Q: The target is the DNA/RNA-binding protein Alba from Pyrococcus horikoshii.

Target sequence: MTEEHVVYIGKKPVMNYVLAVITQFHEGAKEVSIKARGRAISRAVDVAEIVRNRFLKDDVDVKEIKIGTEELPTADGRTTNTSTIEIVLARKT

Starting nanobody: QLQLVESGGGLVQAGGSMRLSCAASRNIADLLVGWHRQAPGKQRELVAKILDDVPIYADSVKGRFTISRDNTKNTVYLQMNSLKVEDTAVYYCAAFVLRRWEDYWGQGTQVTVSS

Predicted starting complex, target first:
Amino acid sequence: MTEEHVVYIGKKPVMNYVLAVITQFHEGAKEVSIKARGRAISRAVDVAEIVRNRFLKDDVDVKEIKIGTEELPTADGRTTNTSTIEIVLARKT
Amino acid sequence: QLQLVESGGGLVQAGGSMRLSCAASRNIADLLVGWHRQAPGKQRELVAKILDDVPIYADSVKGRFTISRDNTKNTVYLQMNSLKVEDTAVYYCAAFVLRRWEDYWGQGTQVTVSS
Repeated sequence: MTEEHVVYIGKKPVMNYVLAVITQFHEGAKEVSIKARGRAISRAVDVAEIVRNRFLKDDVDVKEIKIGTEELPTADGRTTNTSTIEIVLARKT
Repeated sequence: QLQLVESGGGLVQAGGSMRLSCAASRNIADLLVGWHRQAPGKQRELVAKILDDVPIYADSVKGRFTISRDNTKNTVYLQMNSLKVEDTAVYYCAAFVLRRWEDYWGQGTQVTVSS
């Protein structure tokens, strides 16, 4: 259930991800997780804040923020550590 | 409380173009708005939707249909080009009022594409 309501932040414009989040809430989700790595983390915060402060004002809030580190392979066969974030937005009441 | 009124439907030959309009009774700038359609014997399906200026289209209409809106006129448009017989349906304007989690629907406008 909760795993089906995830938006991964990539390189598209921020508003594309905002639309994805809002679509999941429109389809009945009670929580939506916004996940990002590395340089996309700032964009994940932007997405969460636009949803919460502009489009779903007073109707969702940040339930949880998790940070972490992942080891990811590089093209040359080595690995790199990358910061991660998960922001959980939940419907109020 | 939000009224949506569609216009612009009618009869058109295959390959032709048609533009639908949807007038809203209040400001829609912060709403998810769009168009759905229902062909005889089929379920209502999404055609296109738009939040701010970011559209999403059903695969069946990509490249042929364009959704847009004019927030100064509280109006949503659907430009339909290269129309096919399978585009024949009742087209509904819809708005999702995000603050209250409510959906509002127009009464629909018939689009008939003849071969």

A: All structures and binding effects here are computed, not measured.

Q: Numbering each chain sequentially, does R99H in the binder's CDR3 strengthen or weaken the complex?

A: It is predicted to do neither. R99 only grazes target F55, K57, D58 and D59, and histidine grazes just D59, so the arginine seems to contribute little here. The starting design stays.

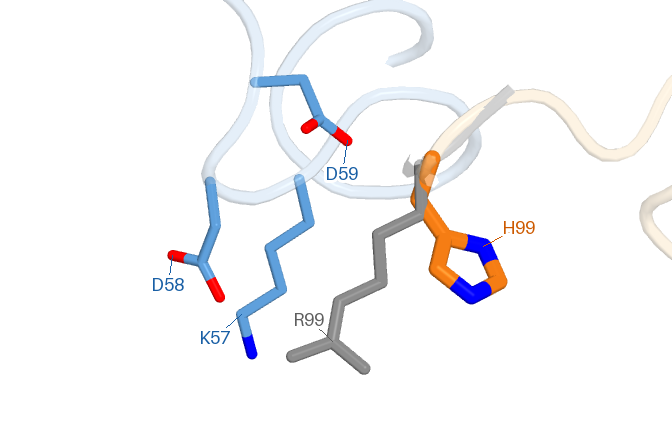
R99H near target K57, D58 and D59, with the old side chain gray, the new one orange and target residues blue. The close-ups each come from a single predicted structure, whose polar contacts are dashed; only those that persist from model to model count as bonds in the text.

Q: Is binding lost with D52Y in CDR2?

A: Yes, predicted binding declines. D52 rests against target M15 and forms a salt bridge with target R54, whereas tyrosine cannot be placed reliably. Losing the charge pair is a likely cause.

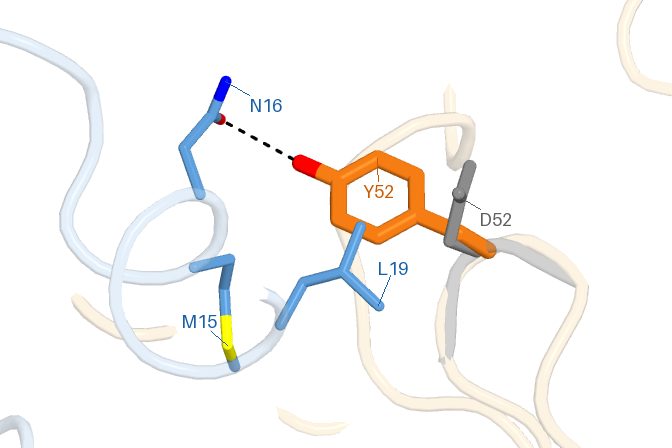
D52Y near target M15, N16 and L19, with the old binder laid onto the new pose.

Q: Pick the right word for binding with V54A and P55T in CDR2: stronger or weaker?

A: Stronger, by prediction, and both changes carry forward. Alanine keeps valine's contacts with target M15 and L19 but gives up N16. Threonine brushes target L19, where proline has no steady contact. A smaller side chain or a more flexible backbone may help the loop settle, but this variant cannot separate the two.

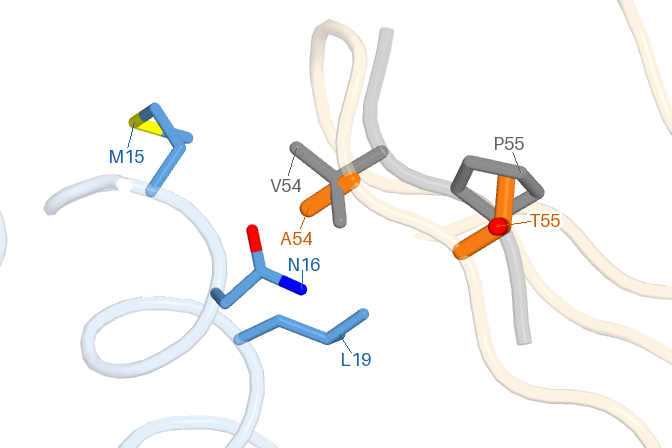
V54A and P55T beside target M15, N16 and L19.

Q: If the best design so far acquires R99D, which way does binding move?

A: Sharply downward, most likely. Both side chains skim target F55, K57 and D59, but aspartate may be repelled by D59. Elsewhere, binder D30 loses its salt bridge to target R54, and binder K49 trades its hydrogen bond with target T23 for one with H26.

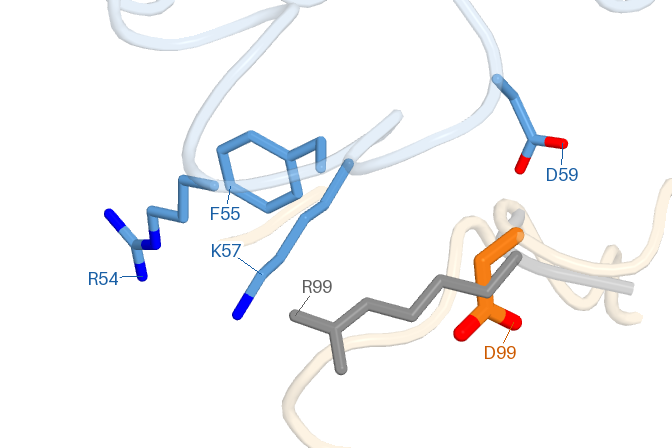
R99D beside target R54, F55, K57 and D59.

Q: Does W101F in CDR3 strengthen or weaken the complex?

A: Neither, as modelled, so tryptophan stays. It lies against target F25, L56, D59 and R91, while the smaller phenylalanine keeps only R91. Binder L98 shifts from target I22 and F55 to F25 and H26, which may compensate.

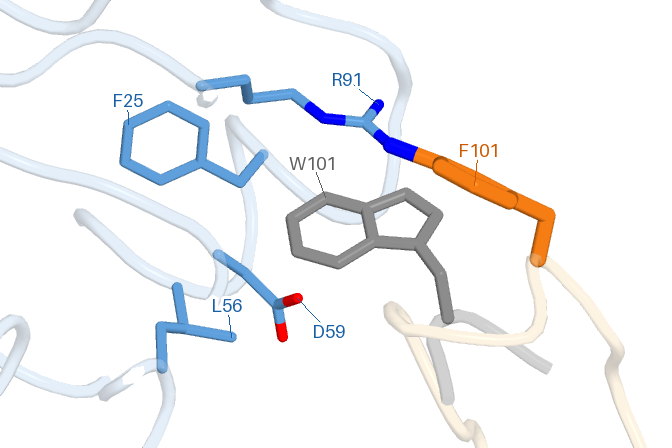
W101F with target F25, L56, D59 and R91.

Q: Is binding lost with L98S in CDR3?

A: No, a gain is predicted, and serine is kept. Leucine contacts the hydrophobic target residues I22, F55 and L56; serine instead hydrogen-bonds to target D59, a good partner for a hydroxyl. Binder L32, L51 and D52 also gain contacts with target I22, V18 and F55, respectively, suggesting that the other loops seat better.

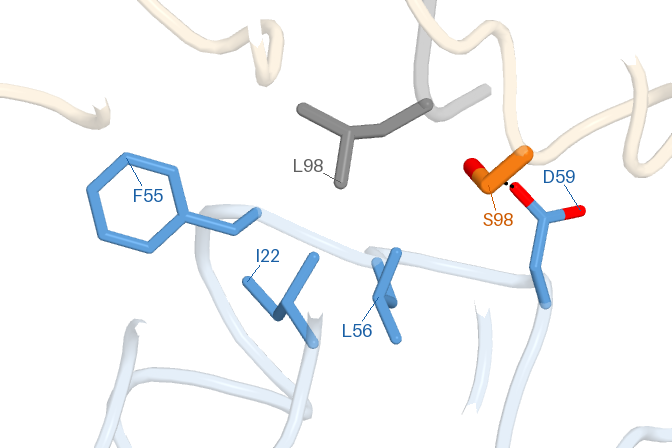
L98S among target I22, F55, L56 and D59.

Q: Which word fits binding with T55P and W101F together: stronger or weaker?

A: Weaker, by a large predicted margin. Proline grazes target L19 just as threonine does, while phenylalanine loses tryptophan's contacts with target F25 and V60. W101F alone is tolerated alongside L98, so perhaps the larger ring matters more without that leucine, though the proline could also be responsible.

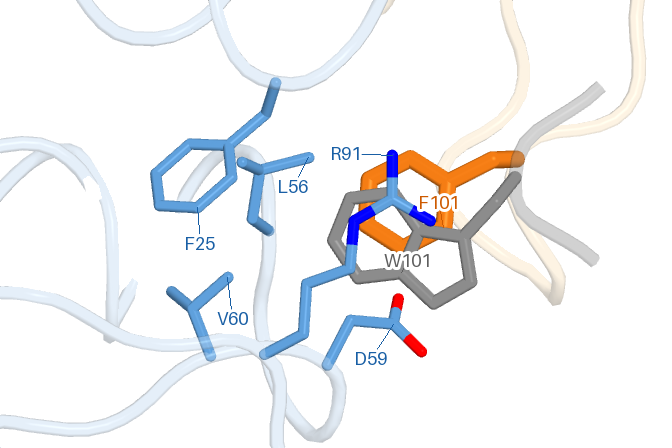
W101F with target F25, L56, D59, V60 and R91.

Q: Suppose the best design so far takes D103Q in CDR3. Where does binding go?

A: Steeply downward, the prediction says. Both residues touch and hydrogen-bond to target H26, so that contact doesn't explain the drop. The negative charge may matter, as may binder L32 slipping from target I22 and H26 to L19.

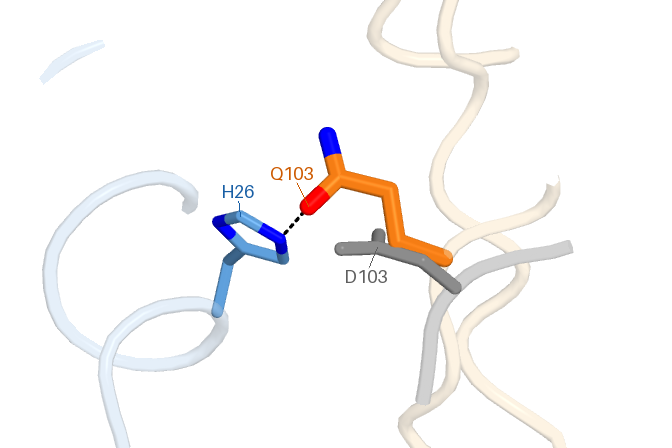
D103Q beside target H26.

Q: Does R99Y strengthen or weaken the complex?

A: It greatly weakens the modelled complex. R99 now hydrogen-bonds through its backbone to target D59, and tyrosine has no dependable placement. Tyrosine could offer the same backbone bond, so its bulky ring or lack of positive charge may be the problem.

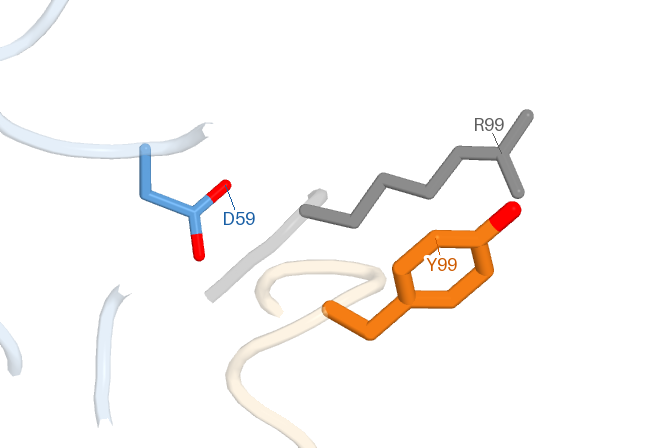
R99Y beside target D59.

Q: Is binding lost with K49Y in CDR2 plus F96L in CDR3?

A: Yes, computed binding falls a long way. K49 hydrogen-bonds to target T23 and F96 leans on target H26, while the positions of both replacements are uncertain. Losing either the flexible amine at 49 or the ring at 96 could be to blame.

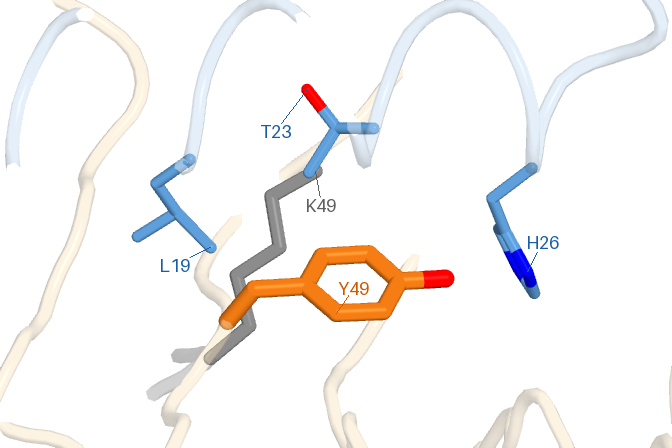
K49Y near target L19, T23 and H26.

Q: Pick a word for the D52E variant's binding: stronger or weaker?

A: Neither; it is predicted to be about equal, so aspartate stays. Glutamate loses contact with target F55 but keeps M15 and the salt bridge to R54. Taken with D52Y, this suggests that charge matters more than length.

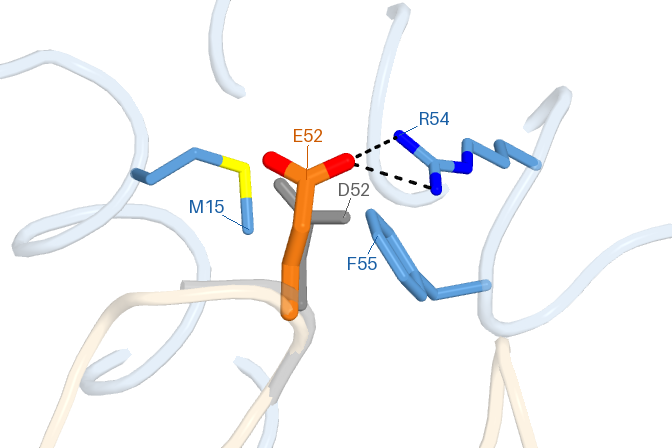
D52E with target M15, R54 and F55.

Q: If the best design so far acquires I56F in CDR2 along with R99N, which way does binding move?

A: Far downward, most likely. Beforehand, I56 touches target L19 and the R99 backbone bonds to target D59; afterward, neither residue can be located with confidence. R99D and R99Y cast suspicion on the asparagine, but neither change is isolated here.

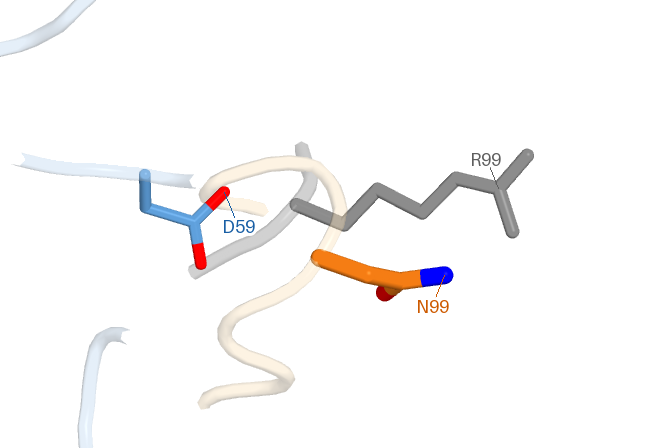
R99N beside target D59.

Q: Does I56E strengthen or weaken the complex?

A: It strengthens it in the prediction and joins the best design so far. Isoleucine sits against target L19, whereas glutamate only brushes L19 and T23. Binder F96 gains contact with target F25, and binder K49 loses its packing against T23 while keeping the hydrogen bond. These contacts don't clearly explain the gain; a polar side chain may simply suit the interface's edge.

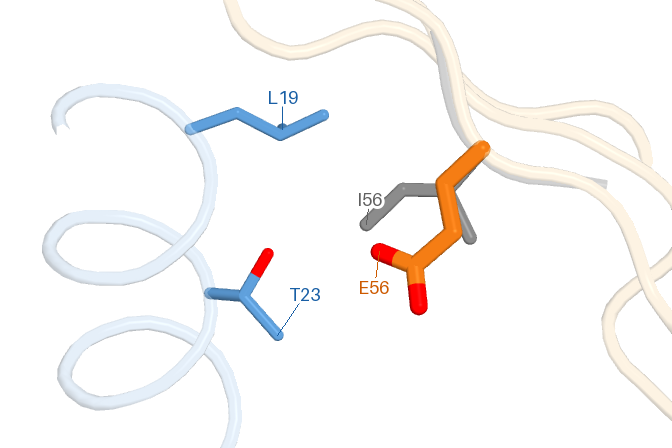
I56E near target L19 and T23.

Q: Is binding lost with L32H in CDR1?

A: Yes, expected binding drops heavily. Leucine nestles against target I22 and H26, and no trustworthy arrangement emerges for histidine. A rigid, polar ring probably fits poorly against the hydrophobic I22.

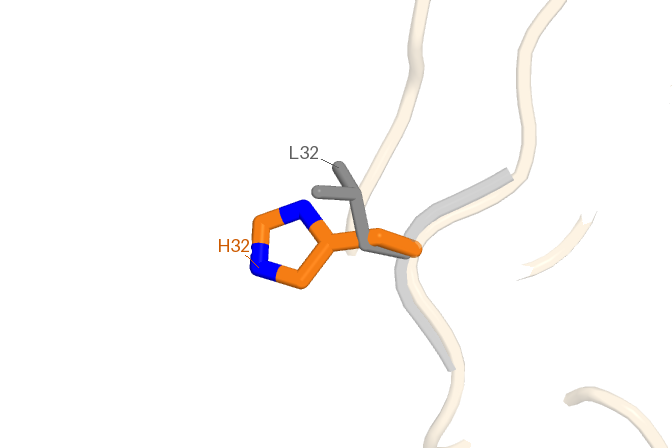
L32H with the old binder laid onto the new pose and no target residue close enough to draw.

Q: With K49N and E56L together, is binding stronger or weaker?

A: Much weaker, as computed. Asparagine keeps the hydrogen bond to target T23, and leucine presses against target L19, A20 and T23, where glutamate makes only glancing contact. However, binder D30 loses its salt bridge to target R54 and its contact with F55, and binder L32 leaves target I22. Those losses may outweigh the added packing, though neither change can be singled out.

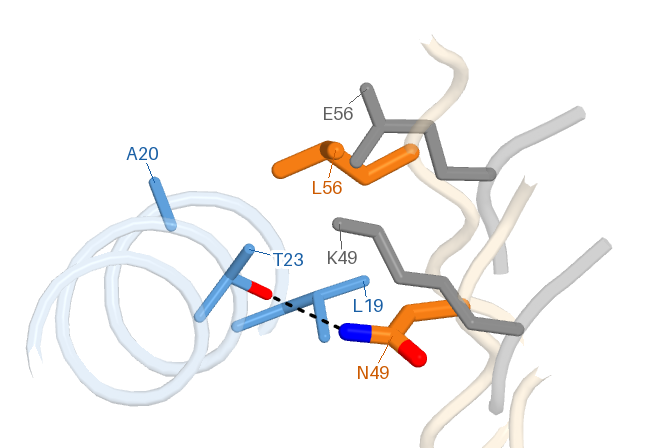
E56L and K49N near target L19, A20 and T23.

Q: Which design is best overall?

A: The one carrying V54A, P55T, I56E and L98S. It is predicted to bind far better than the start, with a confidently modelled interface.

Its sequence: QLQLVESGGGLVQAGGSMRLSCAASRNIADLLVGWHRQAPGKQRELVAKILDDATEYADSVKGRFTISRDNTKNTVYLQMNSLKVEDTAVYYCAAFVSRRWEDYWGQGTQVTVSS

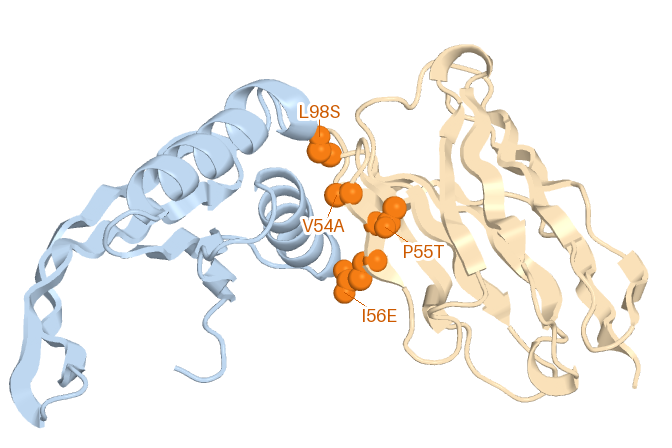
The final complex, with the target pale blue, the binder pale orange and side chains that differ from the start as orange spheres.

Q: What does this target want from a binder?

A: The predictions favor a hydrophobic center with polar partners around it. Binder L32, L51 and a small A54 cover the target's helical patch of M15, V18, L19 and I22. The aromatic binder F96 meets target F25 and H26, while the large binder W101 spans target F25, L56, D59, V60 and R91.

Around that center, they favor acids at binder 30 and 52 facing target R54, with either aspartate or glutamate at 52. Binder K49 hydrogen-bonds to target T23, and binder D103 to target H26. Target D59 takes a hydrogen bond from binder S98, plus a backbone bond and a salt bridge from binder R99. At binder 56, glutamate is preferred to isoleucine.

They disfavor histidine at binder 32, tyrosine at 52, aspartate or tyrosine at 99, and glutamine at 103. Replacing binder K49 or F96 also looks risky, though that evidence comes only from paired changes. More hydrophobic contact is not automatically better: at binder 56 and 98, predicted binding improves when a polar residue replaces a greasy one.